How can a binder grip a surface where oily side chains lie among charged ones? This largely helical site mixes leucines and aromatic rings with lysine, arginine and glutamate, and covering the former must not strand the latter without water or a partner. The target is an ECF-subfamily RNA polymerase sigma-70 factor from Bacillaceae, and the binder is a nanobody. All structures and binding outcomes here are computed predictions, and none comes from an experiment.

Target: MNERQGGNIPSNKANLIEWLLNEYGTEIKRLAFLYVKDQSLTEDILQEVFISCYKNIDSFRDESSYKTWLIRITINKCKDSLKRWSFRNLVYRGEIDLVYDLNSPEKQTVSEAEGQLLMKEVLDLPLKFREVIILFYYQDMTIDEISKLLEINQNTVKSRLHRARTKLKGGLVRRGFNG

Starting nanobody: EVQLVESGGGLVQPGGSLRLSCAASGFFFLLYYMSWVRQAPGKGLEWIGRIDYTGTTYYNPSLKSLVTISRDNSKNTLYLQMNSLRAEDTATYYCARDDDDYSSGGPGGLVGLGYWGQGTTVTVSS

Predicted starting complex, target first:
Amino acid sequence: MNERQGGNIPSNKANLIEWLLNEYGTEIKRLAFLYVKDQSLTEDILQEVFISCYKNIDSFRDESSYKTWLIRITINKCKDSLKRWSFRNLVYRGEIDLVYDLNSPEKQTVSEAEGQLLMKEVLDLPLKFREVIILFYYQDMTIDEISKLLEINQNTVKSRLHRARTKLKGGLVRRGFNG
Amino acid sequence: EVQLVESGGGLVQPGGSLRLSCAASGFFFLLYYMSWVRQAPGKGLEWIGRIDYTGTTYYNPSLKSLVTISRDNSKNTLYLQMNSLRAEDTATYYCARDDDDYSSGGPGGLVGLGYWGQGTTVTVSS
């Protein structure tokens, strides 16, 4: 099956899904963890994402990249998972360094310990602020792309990013960072 | 420790161009607005402009046509591109971190610049 002409993208369904997992699996796993803050839930969500991909790959339209499509599926699964959880006192307790990824914007000039504290501050954000930080800084999405993905207007994205940045800076100062 | 290190200064002929760099470390660069400031010999400080976390720039109106500020968050680096340089642009150029709260301010100025580099000197001379 030749669903795409361009490069080495596999032509059959099973091989395409395996290729997507190898290409994007780590990034999708990190995205899910940043949303749900639980290692076990993250693994369940990753499985659900790729099952959903398998079921729906034949209806994939060329209007977006596979990456954007996977991000949308992942966010939807994360939100569904959070709706199913009536959780109390959920705190991130997973391995921060397992989800500390190559897309982290601060790892070049700060210690690993400082990067983990930034990640902890991100995880402490309320979801509506947390998700815009994730999409903007970790997924390198523009404000316009975030607006379309989350179905909120650009001014709301800007406002949430501003407030999220303020909360992050305040948390880091409280911990003695930002010099 | 917060560190800002400017580079790229030197001697340039009138009409020439120069790009200055500012390497940032010891803080989360991507969270902060950044500014460029200059000081001509024997003169006061002159704010050149600032750039926010999205890349949106705000310039001193008297300098807007002469400069372009940009940033590369992946390299923790701030840039100042200067074109059509004149003798009056001879100055020490400073990189500064803007500690102002977004909610408290409009376009930047010298207020709220909490951390400064040591500066890099630009001399425009034939």

Numbering runs sequentially along each chain and follows no antibody scheme.

## Candidate 1: L31F

In CDR1, binder Leu31 rests against target Leu168 and Lys169, and its backbone hydrogen-bonds to Arg165. How does phenylalanine fare here?

Result: The candidate underperforms in silico. It has no reliable pose, but the ring may be too bulky for leucine's space.

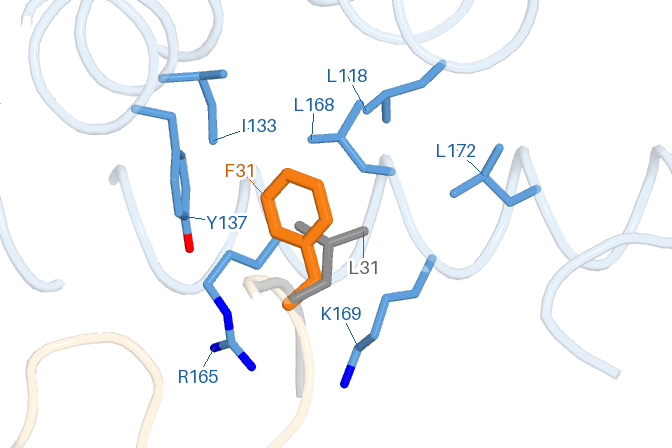
L31F laid onto the earlier pose near target Leu168 and Lys169, with the old side chain gray, the new one orange and target residues blue. Each close-up shows one of several predicted models, with close polar atoms joined by dashes; only those that persist from model to model count as bonds in the text.

## Candidate 2: L30M

Binder Leu30 lies against target Tyr137 and hydrogen-bonds to it through the backbone. What does methionine do?

Result: The replacement is predicted to be beneficial and is kept. Met30 preserves the Tyr137 interactions and also meets target Glu106, probably because its unbranched chain reaches farther.

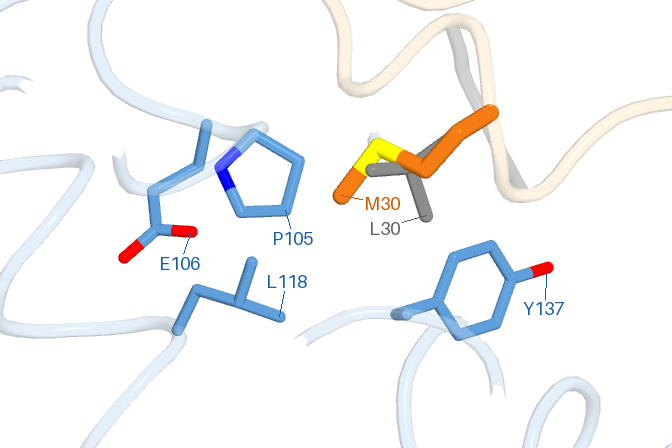
L30M beside target Glu106 and Tyr137.

## Candidate 3: G26T, T54D, S104P

Binder Gly26 grazes target Thr109, Val110 and Phe177, while binder Thr54, in CDR2, sits against Phe136 and Ile143. Ser104, in CDR3, makes no lasting contact. What if they become threonine, aspartate and proline?

Result: By the model, this candidate is less likely to bind than the best design so far. No dependable pose emerges, and no single replacement can be blamed.

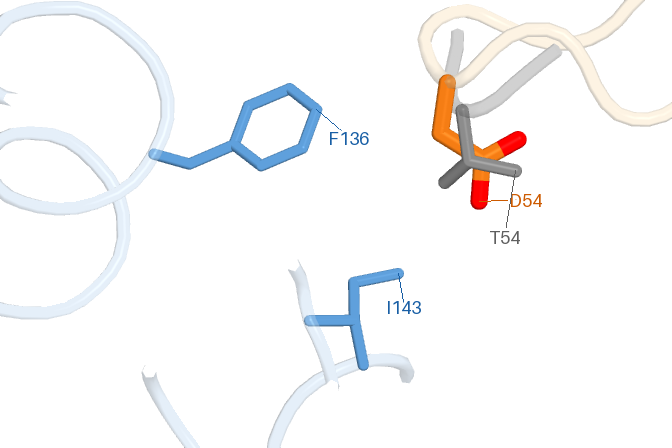
T54D beside target Phe136 and Ile143.

## Candidate 4: F28Y

Binder Phe28 nestles among target Glu106, Val110, Glu114, Leu118, Leu172, Phe177 and Gly179, sharing a backbone hydrogen bond with the last. What does adding a hydroxyl do?

Result: Tyrosine is predicted to be deleterious. Its placement is uncertain, but burying a polar group near leucines is plausibly costly.

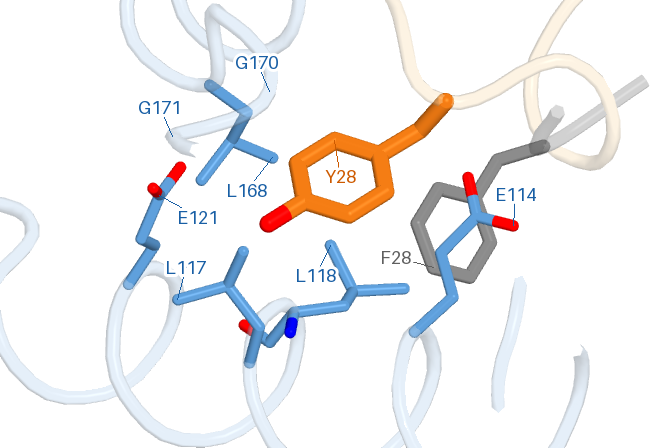
F28Y near target Glu114, Leu118 and Glu121.

## Candidate 5: G26T

Binder Gly26 only brushes target Thr109, Val110 and Phe177. How does threonine fare on its own?

Result: It underperforms in silico, with no trustworthy pose. In this version of the binder, the loop may benefit from glycine's flexibility.

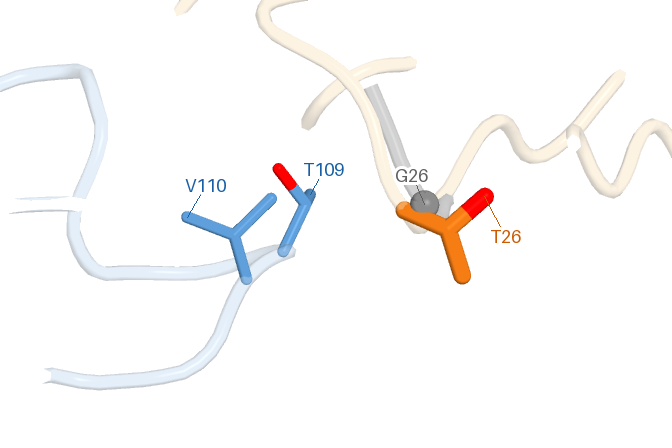
G26T laid onto the earlier pose near target Thr109 and Val110.

## Candidate 6: T54F

Binder Thr54 touches the target's hydrophobic Phe136 and Ile143. What happens with phenylalanine in its place?

Result: Binding becomes far less likely, by the model, and no clear pose is found. Hydrophobic neighbours do not guarantee spare room, and the ring probably crowds them.

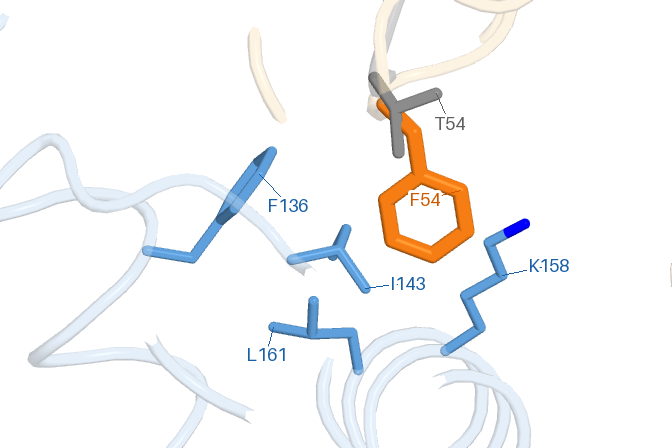
T54F near target Phe136, Ile143 and Leu161.

## Candidate 7: Y53D, T54D, Y102S

Binder Tyr53 leans on target Phe136, Leu161 and Arg165 and hydrogen-bonds to the Lys158 backbone. Binder Thr54 meets Phe136 and Ile143, and binder Tyr102 skims target His162. What follows from two aspartates and a serine?

Result: The set is predicted to be strongly deleterious and gives no reliable pose. Losing the Tyr53 ring is a plausible cause, though the effects cannot be separated.

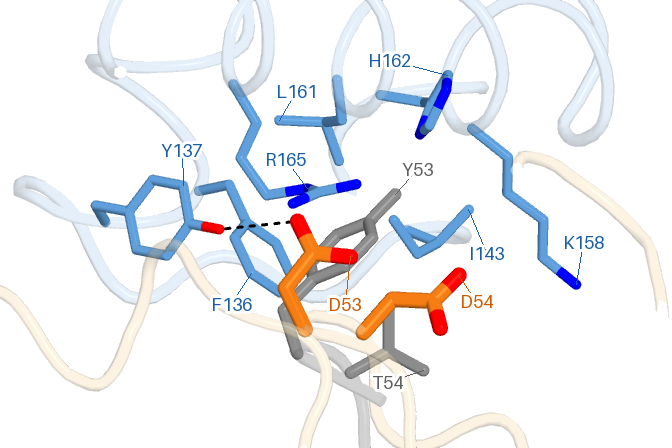
Y53D and T54D near target Phe136, Ile143, Leu161 and Arg165.

## Candidate 8: Y115R

In CDR3, binder Tyr115 makes only glancing contact with target Asn178. What does arginine change?

Result: The replacement is predicted to be about neutral and is not kept. Arg115 has no steady target partner, suggesting a peripheral position. Binder Phe28 loses its packing and hydrogen bond with target Gly179, at little apparent cost.

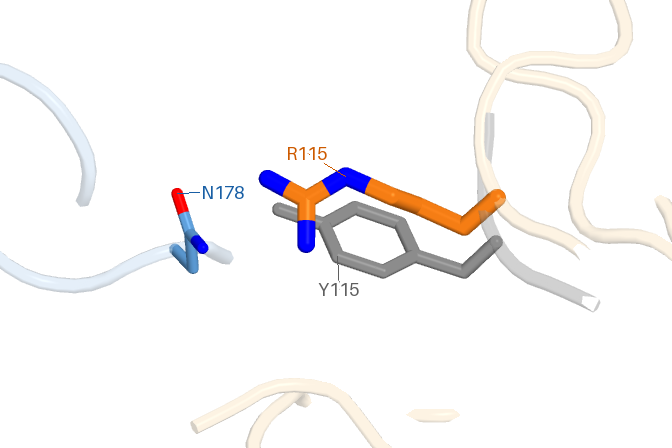
Y115R near target Asn178.

## Candidate 9: M30L, D52E, Y53L

Binder Met30 contacts target Glu106 and Tyr137, binder Asp52 has no stable contact, and binder Tyr53 engages Phe136, Lys158, Leu161 and Arg165. How do leucine, glutamate and leucine compare?

Result: The candidate underperforms by a wide margin in silico, and its pose is unresolved. It undoes the favorable Met30 replacement and removes an aromatic ring, and both may contribute.

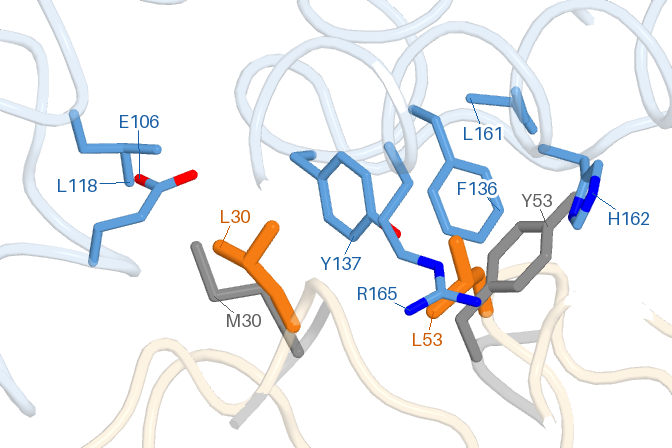
Y53L and M30L near target Glu106, Phe136, Tyr137 and Leu161.

## Candidate 10: Y33N

Binder Tyr33, in CDR1, just reaches target Arg165. What does the smaller, polar asparagine do?

Result: The candidate is far more likely to bind, by the model, and becomes the best design so far. Asn33 still only grazes Arg165, while binder Phe28 loses its contacts with target Glu106 and Gly179. These contacts do not explain the gain. Perhaps the ring took up room while contributing little.

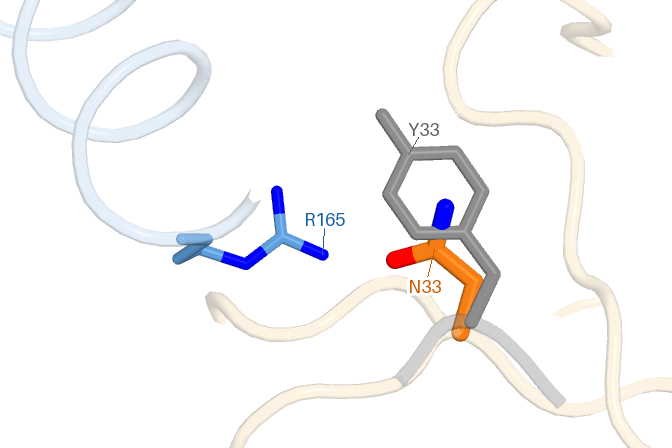
Y33N beside target Arg165.

## Candidate 11: T54P

Binder Thr54 now rests on target Phe136. How does proline fare?

Result: It is predicted to be strongly deleterious. Yet Pro54 touches both Phe136 and Ile143, and binder Phe28 regains its backbone bond to target Gly179. The cost may lie within the loop, since proline restricts the backbone and removes its amide hydrogen.

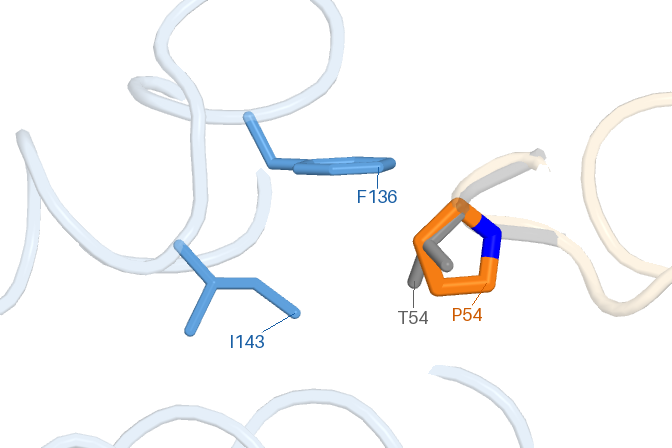
T54P beside target Phe136 and Ile143.

## Candidate 12: Y53D

The ring of binder Tyr53 lies against target Phe136, Leu161 and Arg165. What happens when aspartate is the only replacement?

Result: The candidate greatly underperforms in silico. The binder adopts a different pose, with Asp53 forming salt bridges to target Lys128 and Arg163. The ring probably anchors the original arrangement, and the new charge pairs do not appear to compensate.

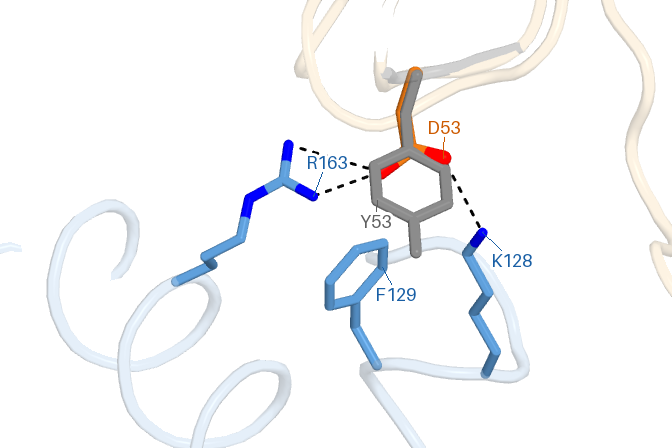
Y53D near target Lys128 and Arg163, with the old binder laid onto the new pose.

## Candidate 13: G26T, T54D, D98V

In the best design so far, binder Gly26 and Asp98 lack steady target contacts, and Thr54 touches target Phe136. What comes of threonine at 26, aspartate at 54 and valine at 98?

Result: The combination outperforms in silico, and all three replacements are kept. The Thr26 backbone hydrogen-bonds to target Asn178, Asp54 meets Phe136 and Ile143, and Val98 makes no lasting contact. None can take the credit alone. G26T was unfavorable by itself before Asn33 arrived, so its effect may depend on the surrounding sequence.

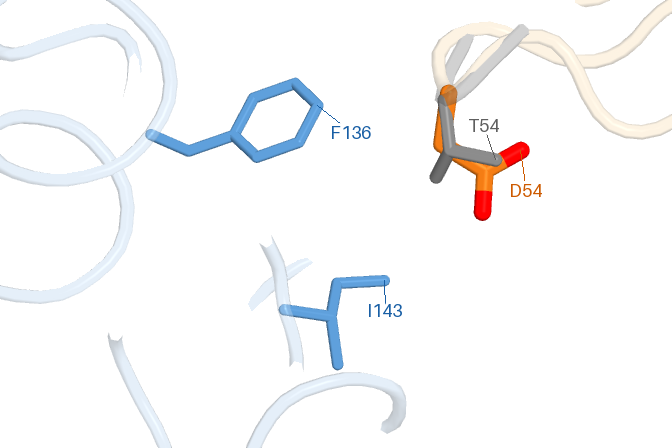
T54D with target Phe136 and Ile143.

## Candidate 14: F28W

Binder Phe28 sits among target Val110, Glu114, Leu118, Leu172 and Gly179, with a backbone bond to Gly179. How does tryptophan compare?

Result: By the model, binding is far less likely. Trp28 keeps the same partners, but the pose shifts and binder Asp101 stops packing against target His162. The larger ring may push the rest of the binder out of position.

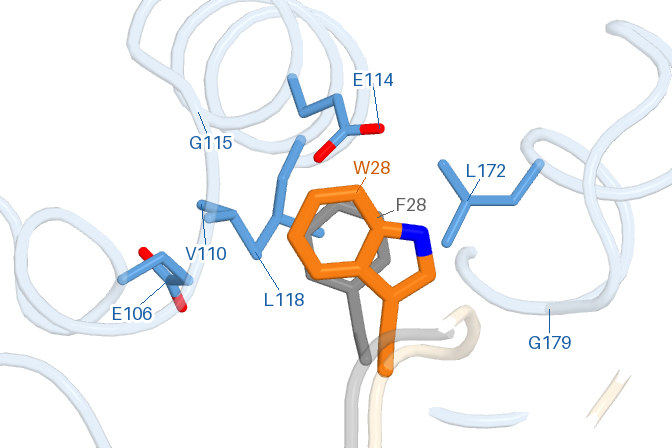
F28W among target Val110, Glu114, Leu118 and Leu172.

## Candidate 15: Y53L

Binder Tyr53 still contacts target Phe136, Leu161 and Arg165. What does leucine do on its own?

Result: The replacement is predicted to be strongly deleterious, leaving no dependable pose. Hydrophobicity alone seems insufficient, and the reach and flat face of tyrosine may be what suits this patch.

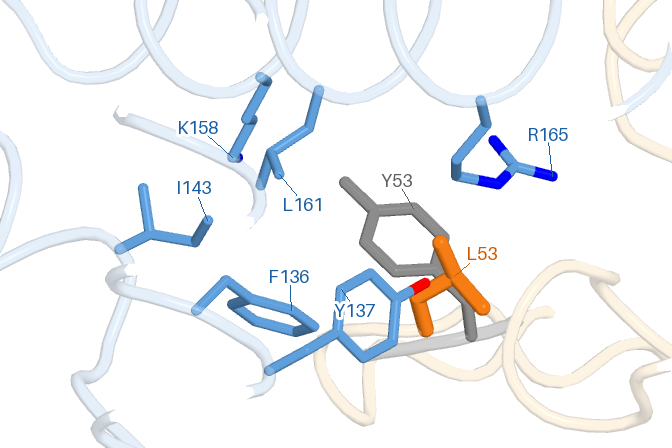
Y53L near target Phe136, Leu161 and Arg165.

## Candidate 16: Y32A

Binder Tyr32 lies against target Lys169 and Gly179. What happens when it becomes alanine?

Result: The candidate underperforms heavily in silico. No reliable pose shows why, but a methyl group probably cannot cover the lysine's hydrocarbon stem as a ring can.

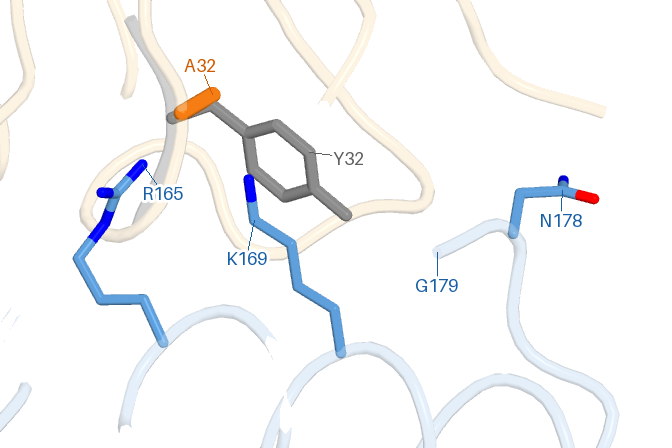
Y32A near target Lys169 and Gly179.

## What the target favors

The best design overall is candidate 13, carrying G26T, L30M, Y33N, T54D and D98V. By the model, it is far more likely to bind than the starting nanobody, although its interface is predicted with only moderate confidence.

Final nanobody: EVQLVESGGGLVQPGGSLRLSCAASTFFFMLYNMSWVRQAPGKGLEWIGRIDYDGTTYYNPSLKSLVTISRDNSKNTLYLQMNSLRAEDTATYYCARVDDDYSSGGPGGLVGLGYWGQGTTVTVSS

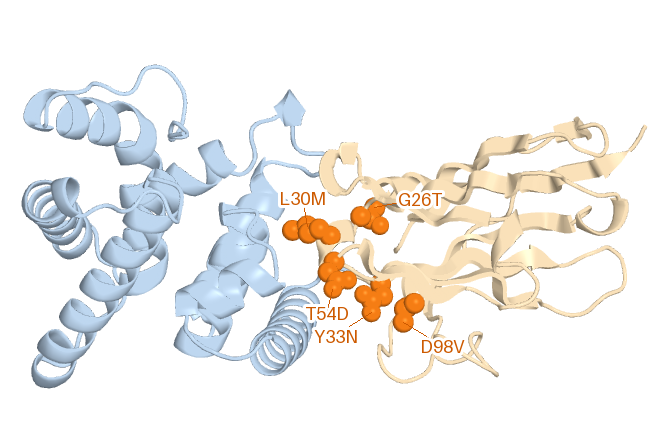
The final complex, with the target pale blue, the binder pale orange and side chains that differ from the start as orange spheres.

The predictions favor an interface carried by well-fitted side chains in CDR1 and CDR2. Binder position 28 prefers phenylalanine against target Val110, Leu118 and Leu172. Tyrosine suits position 53, against target Phe136, Leu161 and Arg165, and position 32, along Lys169. Flexible methionine at 30 and leucine at 31 cover target Tyr137, while position 33 does better with a small polar asparagine than with tyrosine.

Polar contacts complete the modelled interface, including salt bridges from binder Asp101 to target Arg165 and Lys169, though no candidate tests those directly. Thr26, Asp54 and Val98 are supported only as a group.

The predictions argue against enlarging Phe28 or giving it a hydroxyl, putting phenylalanine at 31 or 54, placing proline at 54, and stripping the ring from Tyr32 or Tyr53. At this site they favor fit over added bulk or extra contacts.